# Substitutions in a helical minibinder against a DUF6898 domain protein

Target, a DUF6898 domain-containing protein from Rhodospirillaceae: MARHQDPQPDTVLFEFVYQGAFVRVSAIDPQTNTEVRMVGDPNLSRESLKAAALRKLIWVMRRDGKLR

Starting binder, 82 residues: DYILMKMVVKLQYLVWFVHEEEEEEEEAKKKGKKKKKKVLRIIKAILKQMIRILISILERRAKSSSTARVLLEEARELDRDL

The two are predicted to dock like this:
Amino acid sequence: MARHQDPQPDTVLFEFVYQGAFVRVSAIDPQTNTEVRMVGDPNLSRESLKAAALRKLIWVMRRDGKLR
Amino acid sequence: DYILMKMVVKLQYLVWFVHEEEEEEEEAKKKGKKKKKKVLRIIKAILKQMIRILISILERRAKSSSTARVLLEEARELDRDL
């Protein structure tokens, strides 16, 4: 399996589901079809939430051997 | 449940910080340098304990709160990943 470069913010798909006390944030790398989700603080900016979800996505992809 | 959410979010950031530091330590080891291995082990142990205390609280709250049930799932994931 070929390894990939770190996912870039503009190529990652983000999804936000606000559920009152928290927001569920999903980040999906379409190149590897890797999806992560996390719980976020709904009072933070969307950009802050995206950055946190991207950090988790990168960590998961490195753990699973999908990054160069 | 707001306070519990804030605790889960803070613990998420701390776990990710530890993972990032571990990756830097591995890179430094490849260059023949040693850095913070003992400190990281201590920090991980403290985080583990804090996460387990939080899980205990969330297990009791999850019986009557769907928010606490979601937070419990997230805290359990942190415990597994740390």

The site on the target spanned strands (F22, R24, R37 to G40), loops (A21, D41 to N43) and a largely basic helical surface (A52, R55, K56, W59, R62, R63). The binder faced it with helices 1 and 3. All structures and binding outcomes here were computed, and none was measured. Each variant was made from the best design so far and compared with it.

## 1. W16Y

Binder W16, in helix 1, packed against target M38, A52, R55 and K56. With W16Y, binding was predicted to tighten, and the substitution was kept. Y16 lay against target R55, K56 and W59. Binder V9 and Q12 gained contacts with target V39 and M38, while binder Y13 left target A52. The smaller ring may have let the helix settle closer to the strand.

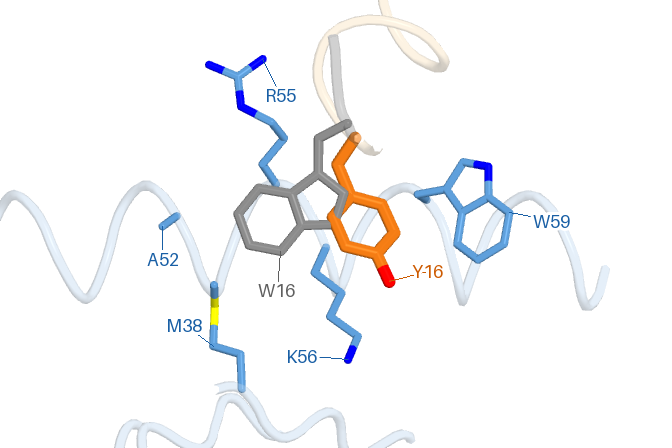
W16Y beside target M38, A52, R55, K56 and W59, with the old side chain gray, the new one orange and target residues blue. Dashes in these pictures mark polar contacts in a single prediction; a bond that most other predictions lack is treated as absent in the text.

## 2. F17Y

Binder F17 only grazed target R55. The F17Y variant's modelled hold was neither firmer nor looser. Tyrosine made the same marginal contact, and its hydroxyl apparently found no partner.

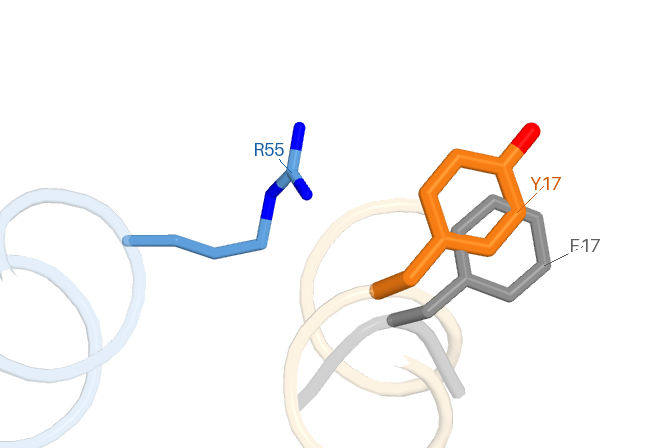
F17Y near target R55.

## 3. V9L and E77K

Binder V9 rested on target V39 and G40, and E77, in helix 3, formed a salt bridge with target K56. With both substitutions, predicted affinity fell sharply. L9 also reached target D41, which binder M5 no longer touched, and K77 had no stable contact. The lost bridge, crowding by leucine, or both could have been responsible.

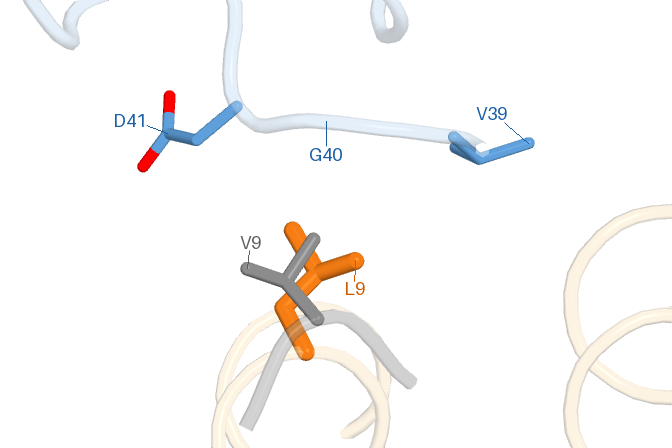
V9L beside target V39, G40 and D41.

## 4. E20L

Binder E20 formed a salt bridge with target R55. Computed affinity was maintained with E20L. Leucine packed against target R55 and W59, and binder Y13 replaced Y16 against R55. Nonpolar contact may have compensated for the lost charge pair.

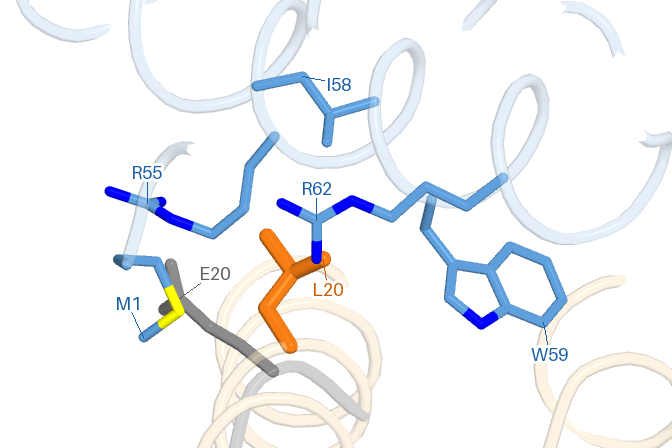
E20L with target R55, I58, W59 and R62.

## 5. E74D

Binder E74, in helix 3, paired with target R37 and lay against V39. The model suggested that E74D left recognition essentially unchanged. Aspartate paired with target R24 instead, and binder V8 gained contact with target V39. With two arginines nearby, either length of acid could apparently find a partner.

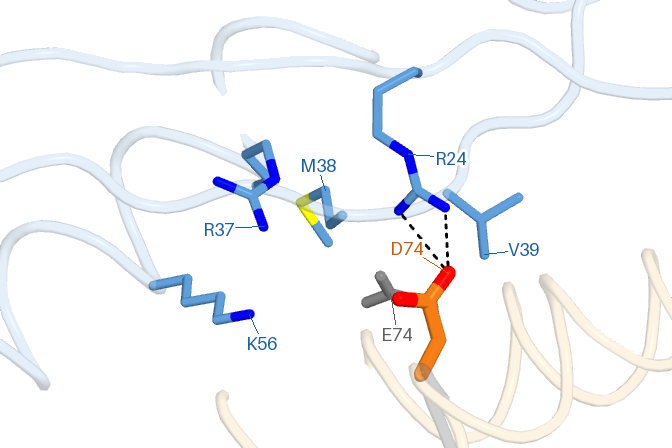
E74D with target R24, R37 and V39.

## 6. E23L

Binder E23 lay against target R62. Should the binder carry E23L, its affinity would be expected to hold steady. Leucine kept that contact, and binder E20 gained packing on target R55, suggesting that position 23 did not need a negative charge.

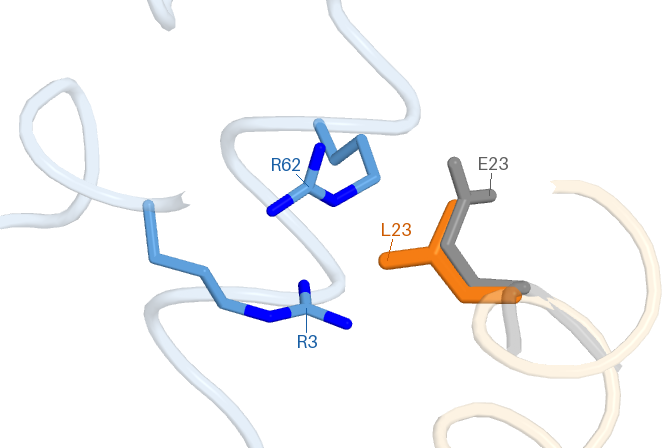
E23L with target R3 and R62.

## 7. M5Y

Binder M5, early in helix 1, packed against target D41. Introducing M5Y loosened predicted binding. Tyrosine instead met target F22 and hydrogen-bonded to the backbone of G40. These new contacts did not explain the decline, although flexible methionine may have fitted the loop more easily than a rigid ring.

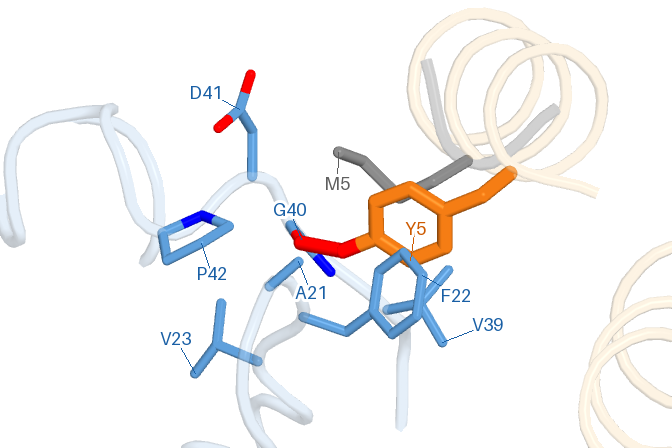
M5Y with target F22, G40 and D41.

## 8. F17G and E23H

Binder F17 skimmed target R55, and E23 rested on target R62. The double variant's modelled hold was firmer, and both substitutions were carried forward. G17 remained marginal, H23 stayed against R62, and binder Y13 gained packing on R55. Removing the phenyl ring may have made room there, but neither substitution was tested alone.

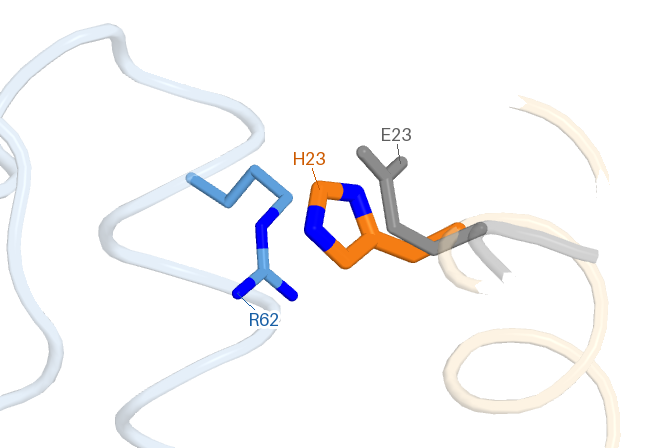
E23H beside target R62.

## 9. Y2V

Binder Y2, at the start of helix 1, made only glancing contact with target N43. With Y2V, computed affinity held steady. Valine had no lasting contact, so this edge of the interface probably contributed little.

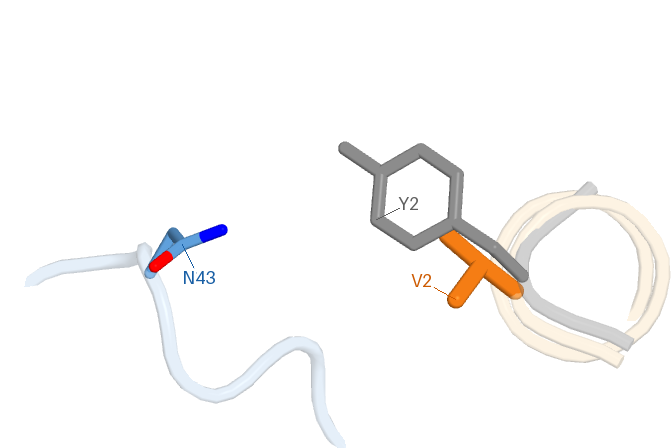
Y2V near target N43.

## 10. Y13N

Binder Y13 now packed against target R55. Predicted affinity improved with Y13N, which was retained. Asparagine only brushed target A52 and R55, so no added contact accounted for the gain. A smaller polar residue may have relieved crowding beside R55.

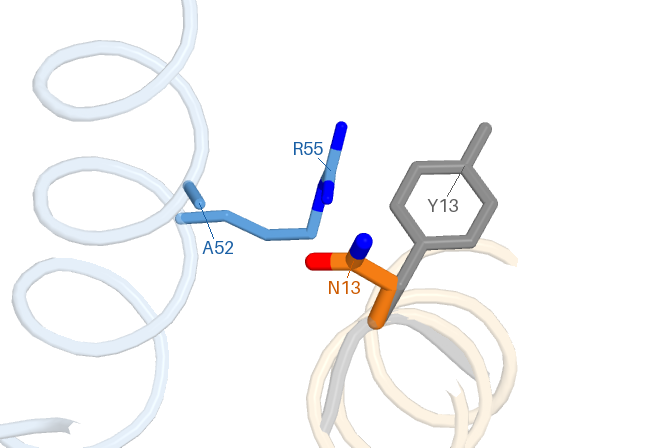
Y13N near target A52 and R55.

## 11. K38R

Binder K38, in helix 2, made no stable contact with the target. The model indicated that K38R had no appreciable effect on recognition. Arginine preserved the charge and likewise stayed off the interface.

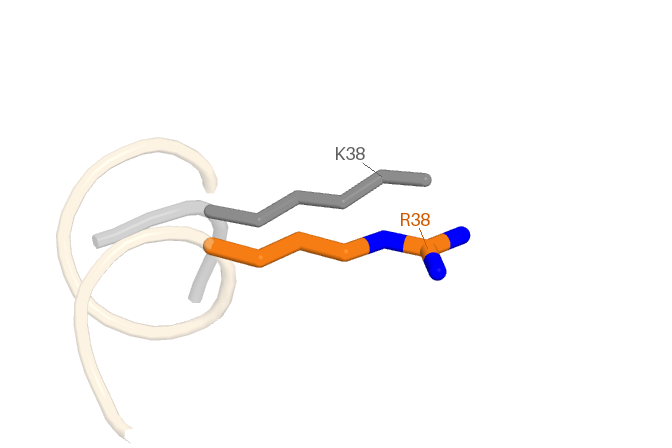
K38R, with no target residue close enough to be drawn.

## 12. K10A and K36I

Neither binder K10, in helix 1, nor K36, in helix 2, engaged the target. A binder carrying K10A and K36I was predicted to lose affinity. The new residues made no stable contacts either, leaving the loss unexplained at the interface. An effect on the binder's own fold or charge was possible.

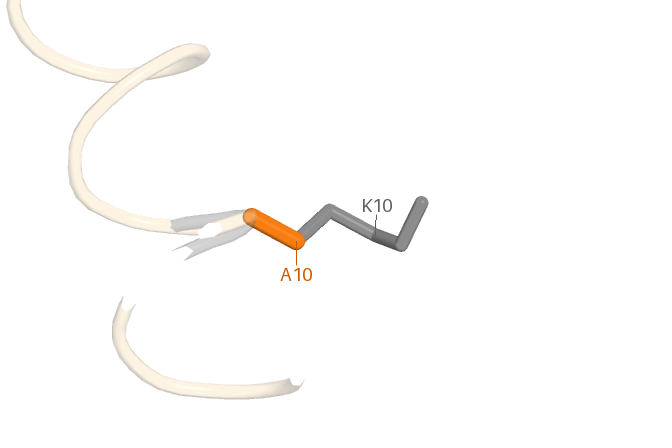
K10A, with no target residue close enough to be drawn.

## 13. E20I

Binder E20 both packed against target R55 and formed a salt bridge with it. The E20I substitution weakened modelled binding. Isoleucine touched target I58 and gave up R55. Leucine, tolerated in an earlier background, had kept that contact, so losing R55 altogether probably mattered more than losing the charge.

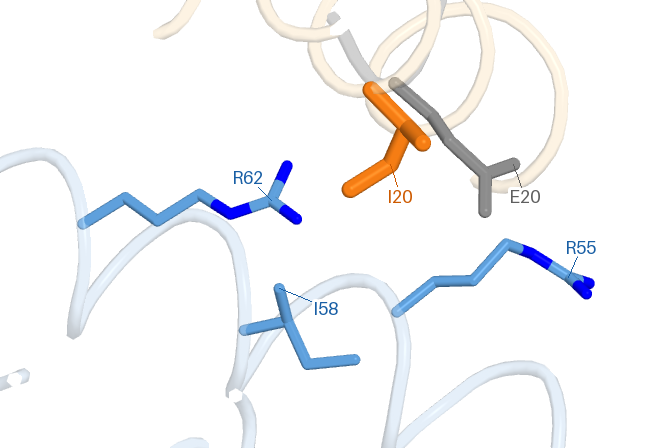
E20I with target R55, I58 and R62.

## 14. Y16Q and E74K

Binder Y16 lay against target R55, K56 and W59, while E74 paired with target R24 and touched V39. The double variant's predicted hold was far looser. Q16 retained only R55. K74 kept V39 and hydrogen-bonded to the backbone of target R37, but sat near the like charge of target K56. The bridge from binder D81 to target R63 also disappeared. Lost aromatic packing and charge repulsion were both plausible causes.

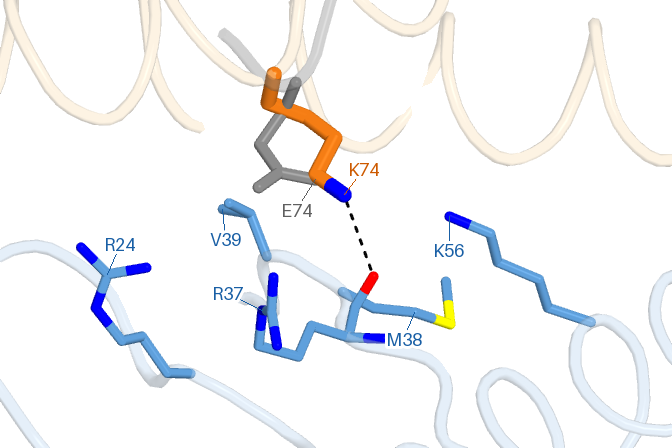
E74K with target R24, R37, V39 and K56.

## 15. E74R

The same E74, bridging to target R24 and touching V39, was next changed alone. With E74R, computed affinity stayed level. Arginine packed against target M38 and V39 despite the nearby positive charge of K56. This tolerance pointed toward Y16Q as the main liability in variant 14, although lysine need not behave like arginine.

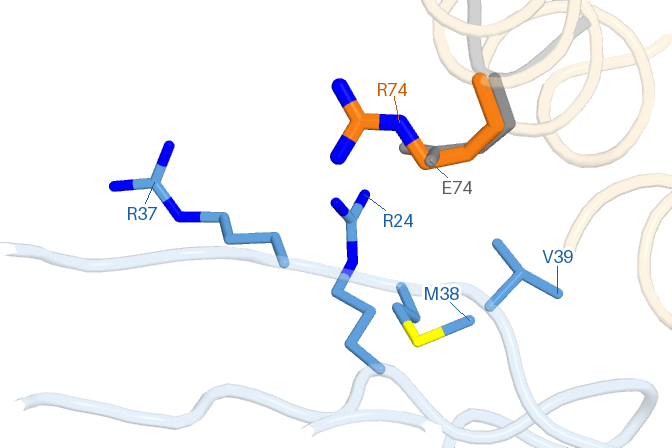
E74R with target R24, M38 and V39.

## 16. Q12V

Binder Q12 packed against target M38 and hydrogen-bonded to the backbone of V39. Predicted affinity was maintained with Q12V. Valine only grazed M38, but binder E74 left target R24 to take up both interactions, which may have offset the loss.

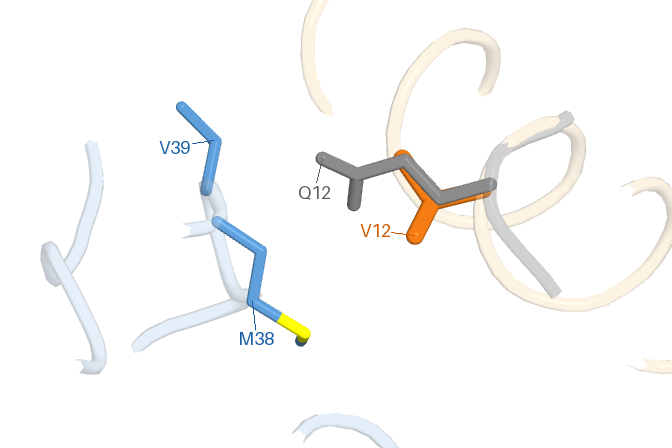
Q12V near target M38 and V39.

## 17. E27R and S56K

Binder E27, in helix 1, and S56, in helix 2, had no steady target contacts. Modelling suggested that E27R and S56K together left recognition about the same. Both new side chains stayed clear of the target, where their positive charge presumably mattered little.

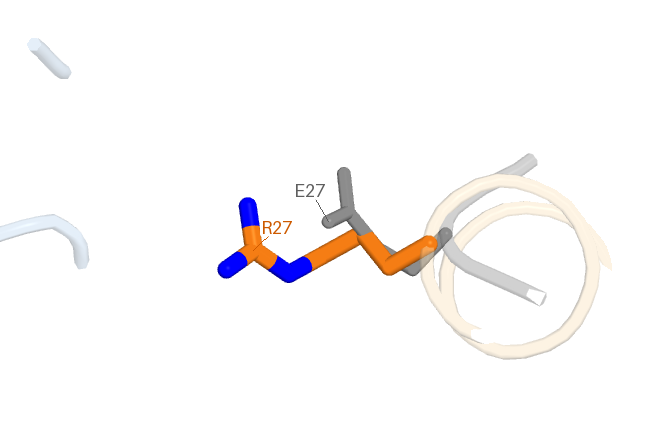
E27R, with no target residue close enough to be drawn.

## 18. I42K

Binder I42, in helix 2, lay outside the interface. With I42K, affinity was expected to hold steady. Lysine also found no target partner, consistent with this helix having no direct part in binding.

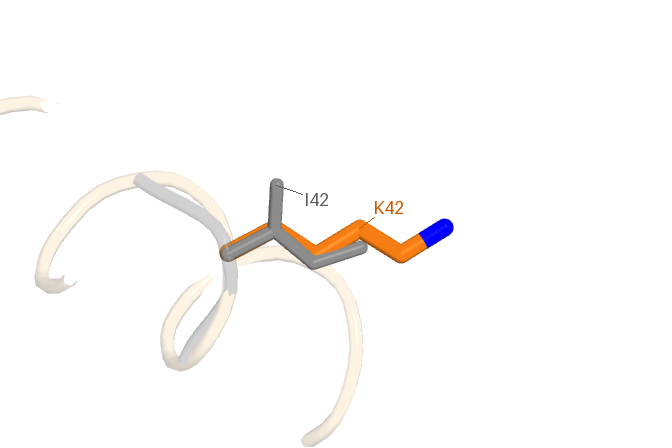
I42K, with no target residue close enough to be drawn.

## 19. K6R and E77Y

Binder K6 and E77 formed salt bridges with target D41 and K56, respectively. Together, K6R and E77Y loosened predicted binding. R6 only brushed D41, and Y77 had no stable contact. The loss of both bridges was the likely cause, but their shares could not be separated.

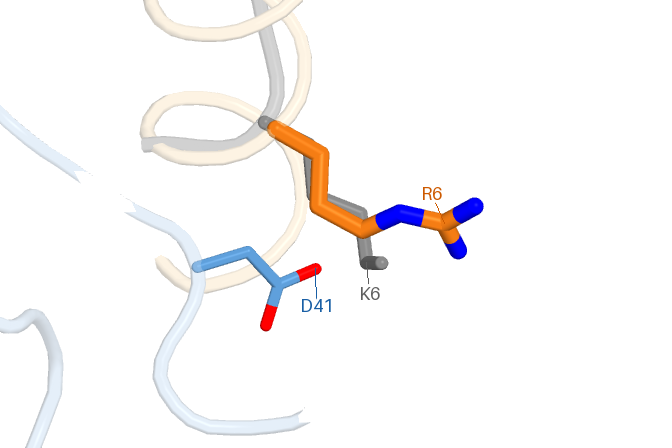
K6R near target D41.

## Final design

The best design overall carried Y13N, W16Y, F17G and E23H: DYILMKMVVKLQNLVYGVHEEEHEEEEAKKKGKKKKKKVLRIIKAILKQMIRILISILERRAKSSSTARVLLEEARELDRDL

It was predicted to bind far better than the starting design, with a confidently modelled interface in which binder H23 also hydrogen-bonded to target R62.

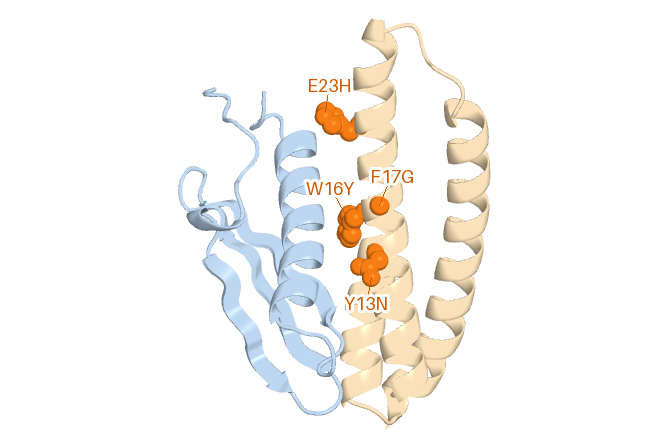
The final complex, with the target pale blue, the binder pale orange and side chains that differ from the start as orange spheres.

## What the predictions favor

In helix 1, the predictions favor tyrosine over tryptophan at binder position 16, against target R55, K56 and W59, and asparagine over tyrosine at 13. Position 20 appears to need a side chain that stays on target R55, as glutamate and leucine did and isoleucine did not. Glycine at 17 and histidine at 23 are supported only as a pair. By target V39 to D41, methionine is preferred to tyrosine at binder position 5, and V9 is the safer choice.

Salt bridges from binder K6 to target D41, and from E77 to target K56, appear worth keeping. Both variants that replaced E77 fared worse, although each carried a second substitution. Binder positions 12 and 74 were more permissive. Binder H19 and D81 on target W59, D81's bridge to R63, and binder T67 and V70 on target F22 persisted in the final design but were never varied.

The predictions argue against stripping the ring from position 16, reversing the charge at 77, or assuming that residues away from the interface can always be changed freely. Extra contacts alone were no guarantee of better predicted binding.